The target is a glutaredoxin from Gammaproteobacteria: MNSKTLLLYSGDGCHLCDQAKDIVFQVLPADWRLEEISIRGVPELEARYGVRIPVIAIAGGEEKGWPFTAGQVRKMVGMSEA

The starting binder is an antibody Fv: VH: QVQLVQSGAEVKKPGSSVKVSCKASGGTISIDQMSWVRQAPGQGLEWMGWIVPELGKTNYAQKFQGRVIITADESSNTAYMELNSLKSEDTAVYYCAKSQIIDLRNKGGYIPLPIDIWGQGTMVTVSS VL: DIVLTQTPLSLPVSLGDQASISCRSSQSLVDSNGNNQLHWYLQKPGQSPKLLIYKASKRFSGVPDRFSGSGSGTDFTLKISRVEAEDLGVYFCSQTLNNDTITFGAGTKLELK

Predicted structure:
């Protein structure tokens, strides 16, 4: 996991996950990578995130579940860069 | 902020080749989709192709298949577009442009986002 | 190949006018997720293009709210509610259906009367 990677935990038919991706696209710095991780078929992820998706996270760091704002995402990735 | 800086203007003769460079700063091209788009004087935008360096994938517009080669050098953070067998109608400004991608980690593949950063353009003039 | 047809090709305005630009696609731009993969760019004189609207109606970061996009399927519209001097330039629609190829409309030049 690179220190400039934002994870998005998602699932099938997740309309809110589309909204999350739009927010991320608006504010994610261009040197950051967005990785989408489907929780379907992964029991540990389903247990942890199943009712919480979309969830954004930095590996070894902060998680933020829906709802979240562009400002909250910007702060999350800006704090990790500092 | 990520910036794309392209090599300088070139004047070429018909039948020759041109290779335009596009160096990224403030980010890495390895994790992006890097497109090349040209604009003939007074004309619209024409997509030529893209490369995703991390995946080793290219795709070219049918019009340019066989004449264009898009490459990337990750160590210098630079993308290249080479156009061969130049004709006068290849006279244009050539832009590099980038999109962020969404890596589909446990499904494989990727989804490109819309182009959001463009280089300054490189004028290539093809004349006798 | 997907063809995008913009109208008008030239749109003379006075500052403060409302402006409307059309983009028509030769085939539907709705992807399998229900998103319209139609985007709008502005190229100001002497500059590179910049993203304004993506997925037909979503304003990109930093784009003023006087810009709005609408439409679905094959017919799309970009509107400017009150034209300012910084809005002058050439507007392009673009499509990214299927994540393989990119095409652009011919452009609409927004210019002063």
């Amino acid at each position: 996991m690179n220190s400039k990677t934002l994870l998005l935990y998602s699932g099938d038919g997740c309309h809110l996950c589309d909204q999350a991706k739009d927010i991320v696209f608006q504010v994610l710095p261009a040197d950051w990578r967005l990785e989408e991780i489907s929780i379907r078929g992964v029991p540990e992820l389903e247990a942890r995130y199943g009712v919480r998706i979309p969830v954004i996270a930095i590996a070894g760091g902060e998680e933020k579940g829906w709802p979240f704002t562009a400002g909250q995402v910007r702060k999350m990735v800006g704090m990790s860069e500092a | 902020q990520v910036q794309l800086v392209q090599s300088g203007a070139e004047v070429k003769k018909p039948g020759s080749s041109v290779k335009v460079s596009c160096k990224a700063s403030g980010g890495t091209i390895s994790i992006d989709q890097m497109s090349w788009v040209r604009q003939a004087p007074g004309q619209g935008l024409e997509w030529m192709g893209w490369i995703v360096p991390e995946l080793g994938k290219t795709n070219y517009a049918q019009k340019f298949q066989g004449r264009v080669i898009i490459t990337a050098d990750e160590s210098s953070n630079t993308a290249y577009m080479e156009l061969n067998s130049l004709k006068s109608e290849d006279t244009a400004v050539y832009y590099c442009a980038k999109s962020q991608i969404i890596d589909l980690r446990n499904k494989g593949g990727y989804i490109p986002l819309p182009i959001d950063i463009w280089g300054q353009g490189t004028m290539v003039t093809v004349s006798s | 190949d997907i063809v995008l047809t913009q109208t008008p090709l030239s749109l003379p305005v006075s500052l403060g006018d409302q402006a409307s630009i059309s983009c028509r696609s030769s085939q539907s731009l709705v992807d399998s997720n229900g998103n319209n993969q139609l985007h709008w760019y502005l190229q100001k004189p002497g500059q590179s293009p910049k993203l304004l609207i993506y997925k037909a109606s979503k304003r990109f970061s930093g784009v003023p709210d006087r810009f709005s996009g609408s439409g679905s399927g094959t017919d799309f519209t970009l509107k400017i509610s009150r034209v300012e001097a910084e809005d002058l330039g050439v507007y392009f629609c673009s499509q990214t259906l299927n994540n393989d190829t990119i095409t652009f409309g011919a452009g609409t030049k927004l210019e002063l009367k």

The site combines a target helix carrying K21, D22 and F25, a loop from L28 to W32, and a strand from R33 to S38. Heavy-chain CDR-H3 runs along the strand, pairing backbone to backbone with target L34 and E36. Both antibody chains surround target F25, while lysines in light-chain CDR-L2 meet target D22. Numbering is sequential along each chain and follows no antibody scheme.

All structures and outcomes here are computed, so each ranking reflects a prediction rather than a measurement. Each variant is compared with the parent, the best design up to that point.

The first variant combines heavy-chain D116Y with light-chain K55G and ranks about level with the parent. The tyrosine rests against target F25, as the aspartate does, while the glycine gives up a salt bridge to target D22. Either that bridge matters little or the substitutions offset each other. Neither is kept.

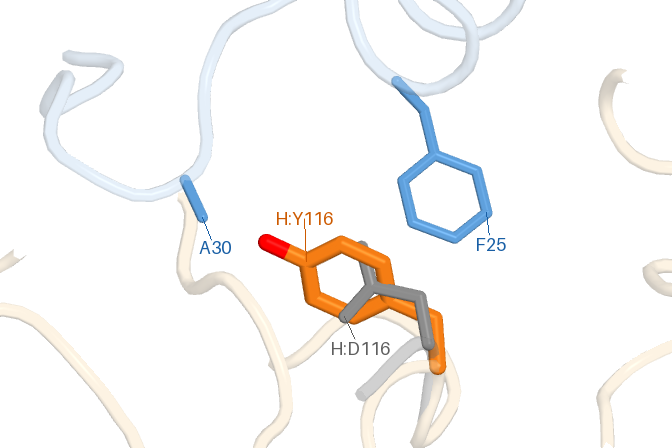
Heavy-chain D116Y is shown with target F25 and A30, with the old side chain in gray, the new one in orange and target residues in blue. Each close-up shows one of several predicted models, with close polar atoms joined by dashes; the text goes by what most predictions agree on, which may be fewer bonds.

With heavy-chain R105T and I117P together, predicted affinity decreases sharply. In the parent, R105 forms a salt bridge with target E35, lies against I37 and hydrogen-bonds to E36 through the backbone, whereas heavy-chain I117 has no consistent target contact. The variant cannot be placed reliably on the target. Losing the charge pair could be responsible, but so could a proline that distorts the base of CDR-H3.

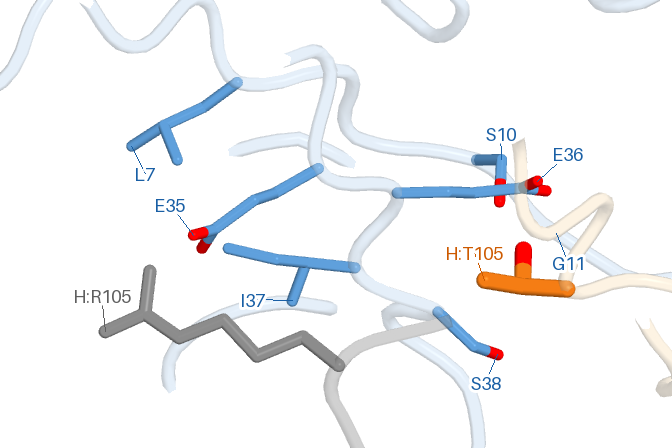
Heavy-chain R105T is overlaid on the parent's pose beside target L7, S10, G11 and E35 to S38.

Light-chain F60Y is predicted to be harmless. Either ring at this CDR-L2 position contacts target F25, and the added hydroxyl appears to contribute nothing, so the parent stays.

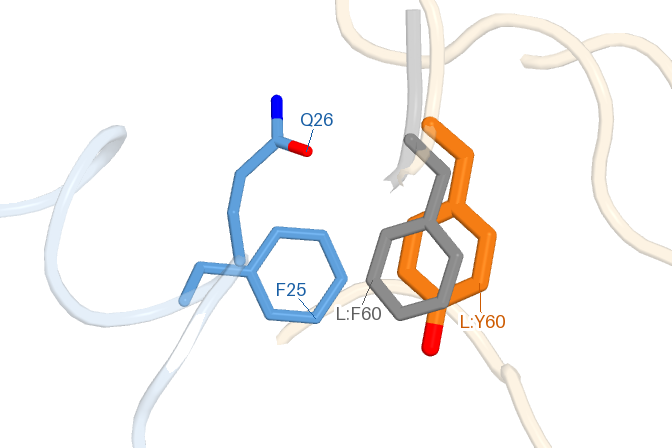
Light-chain F60Y is shown with target F25 and Q26.

Heavy-chain P114L ranks far lower. The CDR-H3 proline sits against target F25, and with leucine the binding arrangement becomes uncertain. Since leucine is also nonpolar, hydrophobicity alone seems insufficient here.

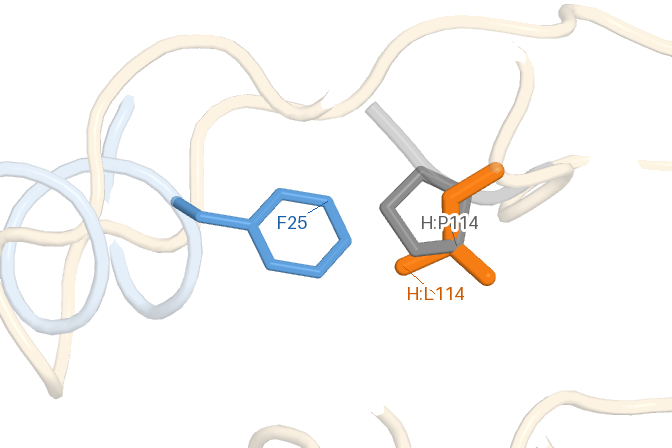
Heavy-chain P114L is overlaid on the parent's pose beside target F25.

Pairing heavy-chain I31W with light-chain F60L leaves the ranking essentially unchanged. The tryptophan in CDR-H1 preserves contact with target R33, and the leucine preserves contact with target F25. Elsewhere, heavy-chain Q100 gains a hydrogen bond to the backbone of target W32, while heavy-chain E54 loses its salt bridge to target R33. These effects may cancel, and the pair is not carried forward.

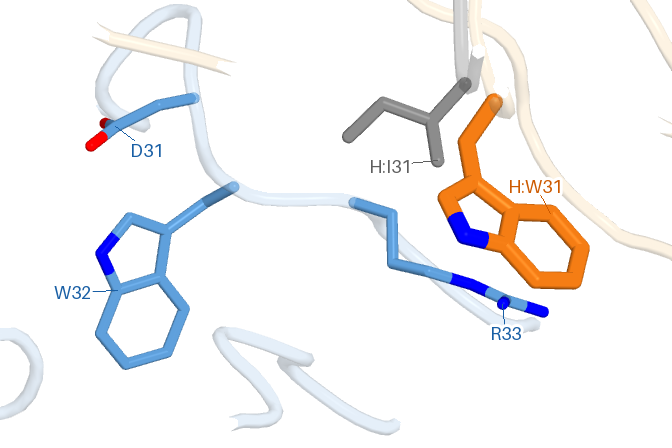
Heavy-chain I31W is shown with target D31, W32 and R33.

Heavy-chain P114T is predicted to be very harmful. The proline's contact with target F25 gives way to a complex too uncertain to interpret. Threonine is close to proline in size but lacks the ring that restrains the backbone, which suggests that loop shape matters.

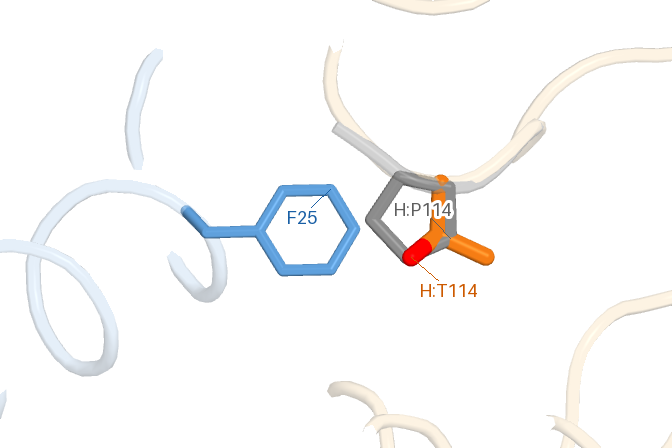
Heavy-chain P114T is overlaid on the parent's pose beside target F25.

Heavy-chain P114Y ranks far below the parent. An aromatic ring could in principle replace proline against target F25, but no dependable binding geometry emerges. Any stacking on offer apparently cannot make up for the proline.

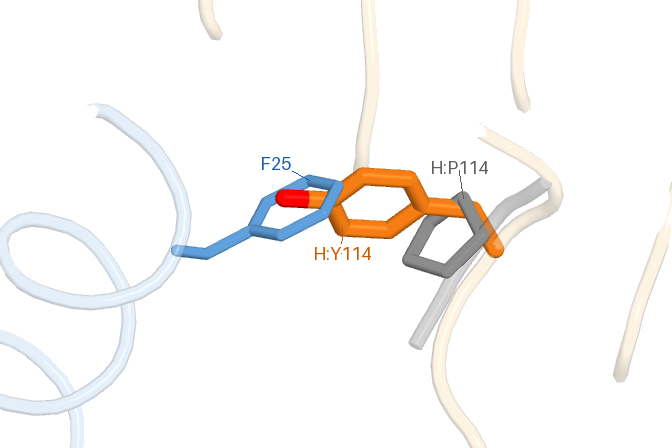
Heavy-chain P114Y is overlaid on the parent's pose beside target F25.

Predicted affinity decreases with heavy-chain N106L. This CDR-H3 asparagine lies against target I37 and S38 and hydrogen-bonds to the S38 backbone. Leucine has a similar shape but no polar group, so it may suit this end of the strand less well, although its own contacts cannot be read with confidence.

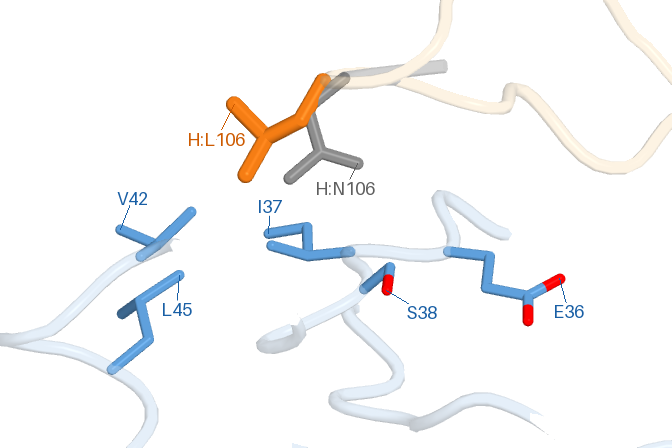
Heavy-chain N106L is shown with target E36, I37, S38, V42 and L45.

Heavy-chain L104W is predicted to be harmful. The leucine touches target E36 from within the stretch of CDR-H3 that pairs with the strand. The variant's placement is uncertain, but a bulky indole could plausibly crowd that pairing.

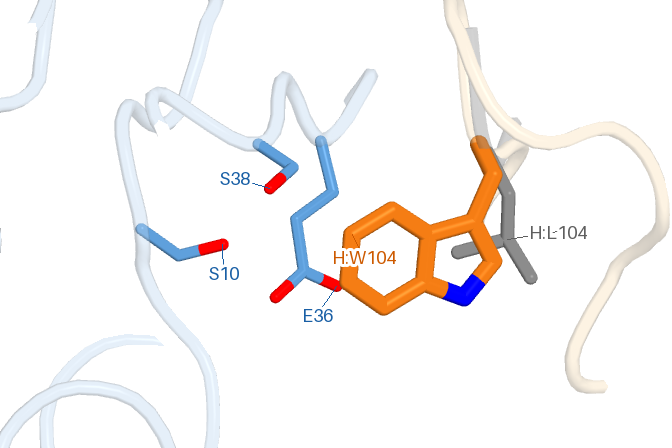
Heavy-chain L104W is shown with target S10, E36 and S38.

With heavy-chain P114R, predicted affinity decreases steeply. A long, charged side chain replaces the compact ring beside target F25, and the modelled complex is again unreliable. Aliphatic, polar, aromatic and charged replacements all fare alike, which points to proline's control of the backbone as the likely common loss.

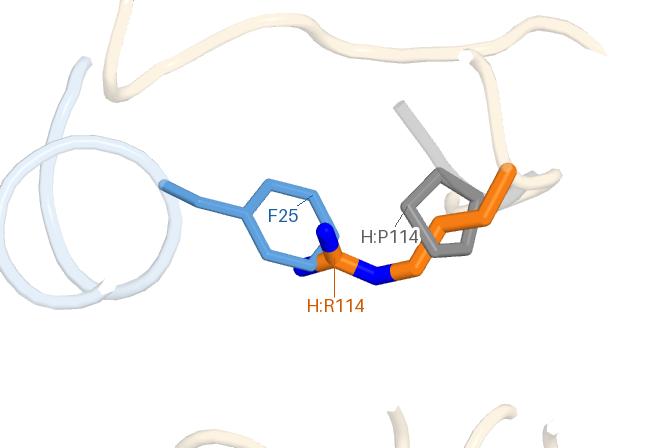
Heavy-chain P114R is overlaid on the parent's pose beside target F25.

Heavy-chain E54D ranks higher and becomes the new parent. Both acids at this CDR-H2 position form a salt bridge with target R33, but aspartate is shorter by one methylene. The backbone of heavy-chain I31 also gains a hydrogen bond to R33. The shorter, less flexible acid may hold the arginine where CDR-H1 can engage it too.

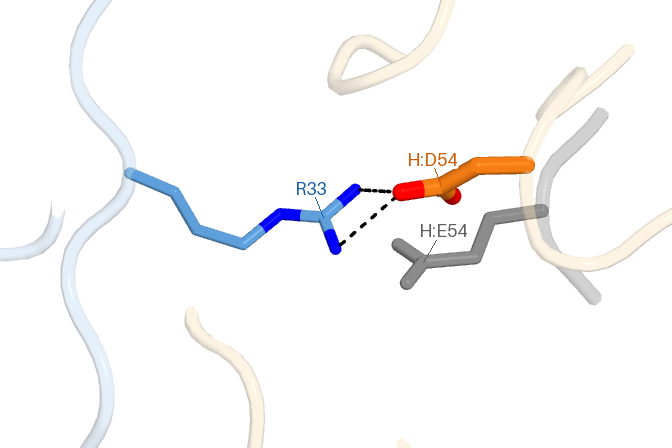
Heavy-chain E54D is shown with target R33.

Heavy-chain I102V ranks lower than this parent. In CDR-H3, the isoleucine reaches both K21 on the target helix and L34 on the strand, while valine retains only L34. Removing a single carbon seems to leave the side chain too short to span the two.

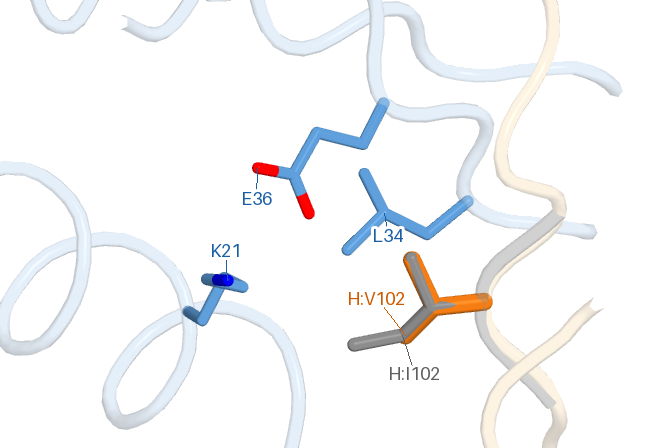
Heavy-chain I102V is shown with target K21, L34 and E36.

Heavy-chain Y110I is predicted to be helpful and joins E54D in the parent. Neither residue at this CDR-H3 position holds a lasting contact with the target, and elsewhere light-chain Y54 stops resting against target D22. The contacts do not explain the gain.

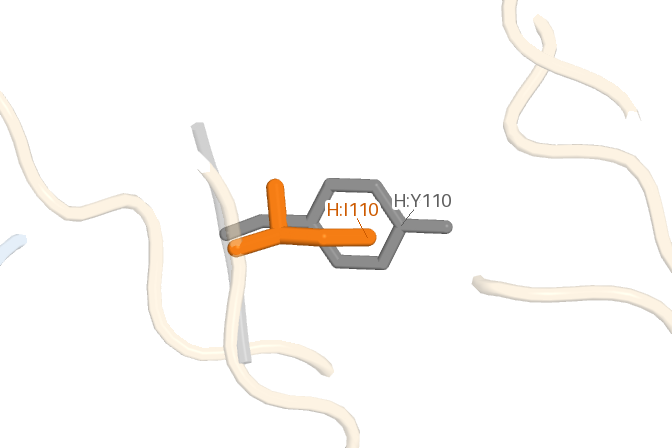
Heavy-chain Y110I is shown, with no target residue near enough to draw.

When heavy-chain Q100R and D103I are made together, predicted affinity increases greatly, and both pass into the parent. The glutamine only grazes target F25 and the adjoining loop. Arginine lies against F25 and hydrogen-bonds to the backbone of target L28, P29 and W32, a role suited to its long stem and donor-rich tip.

At heavy-chain position 103, aspartate places a negative charge close to target E35. Isoleucine removes that likely repulsion, still touches E35 and preserves the backbone pairing with target L34 and E36. Heavy-chain I102 also gains contact with target F25. In exchange, heavy-chain V2 leaves target A30, and target R33 loses its contact with heavy-chain I101 and its hydrogen bond to the heavy-chain I31 backbone. Both substitutions make chemical sense, but neither is tested alone, so the credit belongs to the pair.

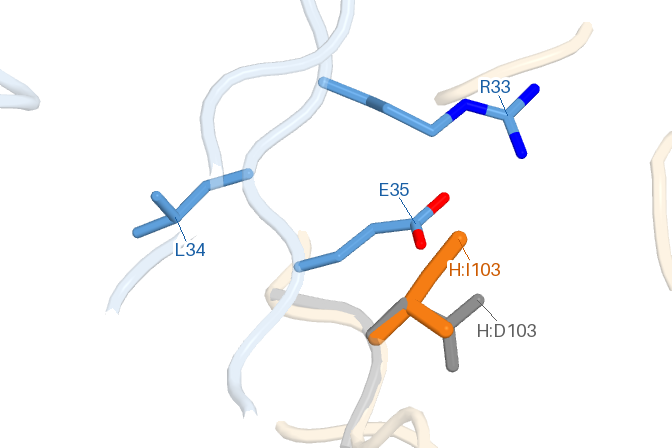
Heavy-chain D103I is shown with target R33, L34 and E35.

Heavy-chain P112A ranks about the same and is not adopted. Neither proline nor alanine engages the target consistently here. The contrast with heavy-chain P114 shows that prolines in the same loop need not be equally sensitive.

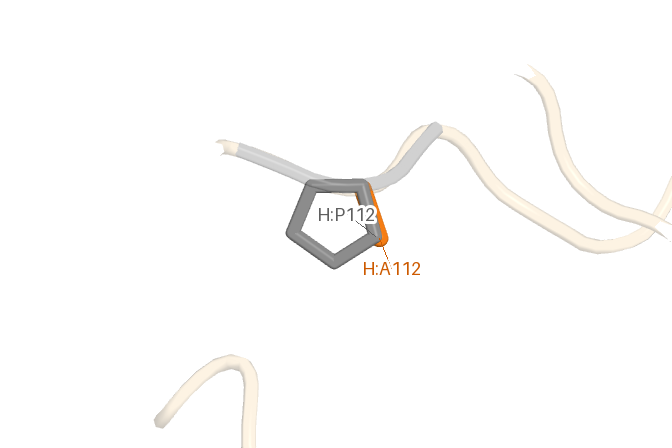
Heavy-chain P112A is shown, with no target residue near enough to draw.

The combination of heavy-chain L113F and light-chain K55E is predicted to be harmful. The CDR-H3 leucine sits against target F25, which the larger phenylalanine only brushes. Meanwhile, the glutamate turns a salt bridge with target D22 into a close approach of like charges. Poorer packing, repulsion or both could account for the decline.

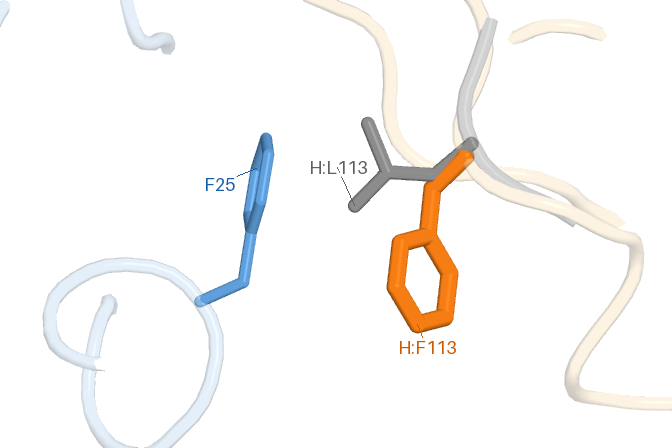
Heavy-chain L113F is shown with target F25.

Heavy-chain L113Q is predicted to be harmless, and the parent is retained. Glutamine maintains the contact with target F25, presumably through its methylene groups, so a fully nonpolar side chain seems unnecessary here.

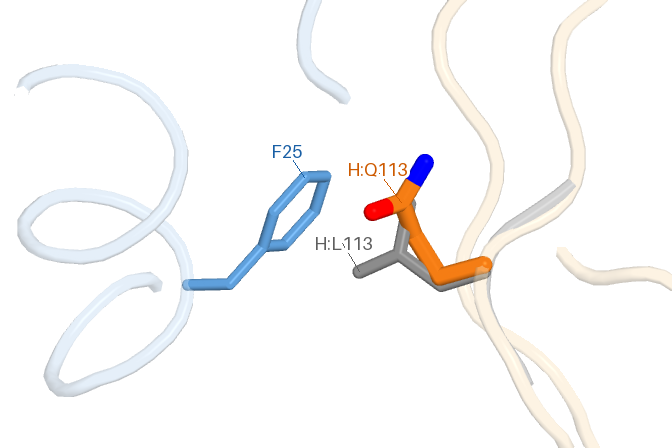
Heavy-chain L113Q is shown with target F25.

The best design overall carries heavy-chain E54D, Q100R, D103I and Y110I, ranks far higher than the start, and has a confidently predicted interface: VH: QVQLVQSGAEVKKPGSSVKVSCKASGGTISIDQMSWVRQAPGQGLEWMGWIVPDLGKTNYAQKFQGRVIITADESSNTAYMELNSLKSEDTAVYYCAKSRIIILRNKGGIIPLPIDIWGQGTMVTVSS VL: DIVLTQTPLSLPVSLGDQASISCRSSQSLVDSNGNNQLHWYLQKPGQSPKLLIYKASKRFSGVPDRFSGSGSGTDFTLKISRVEAEDLGVYFCSQTLNNDTITFGAGTKLELK

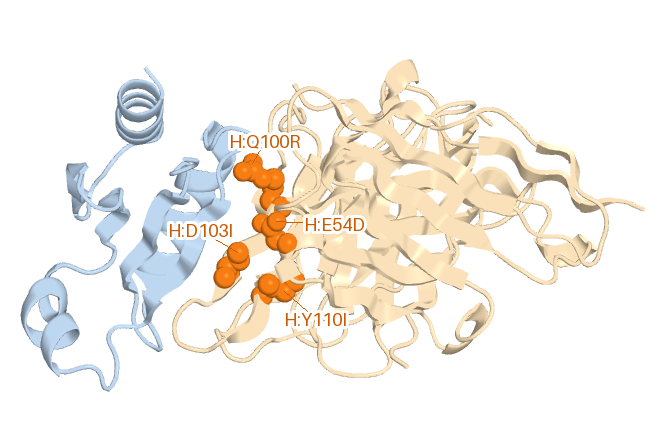
The final complex is shown with the target in pale blue, the binder in pale orange and the side chains that differ from the start as orange spheres.

Against this target, the predictions favor a CDR-H3 that pairs its backbone with target L34 and E36 and complements the acidic E35. On the heavy chain, that means an uncharged I103, a moderately sized L104, a positive R105 and a polar N106, with I102 long enough to reach from strand to helix. Heavy-chain R100 supplies hydrogen-bond donors to the target loop, although the evidence for positions 100, 103 and 105 comes only from paired substitutions.

Around this core, the predictions favor a short acid at heavy-chain 54 facing target R33, and the best design keeps light-chain K55 and K58 facing target D22. Heavy-chain I110 is preferred for reasons the contacts leave open. Heavy-chain P114 is best preserved, probably for loop shape, since it is not among the final design's main contacts. Near target F25 there is some latitude at heavy-chain 113 and light-chain 60.

The predictions disfavor replacing heavy-chain P114, shortening I102, enlarging L104 to tryptophan or exchanging N106 for leucine. With less certainty about the individual cause, they also disfavor heavy-chain R105T with I117P, and heavy-chain L113F with a light-chain acid facing target D22.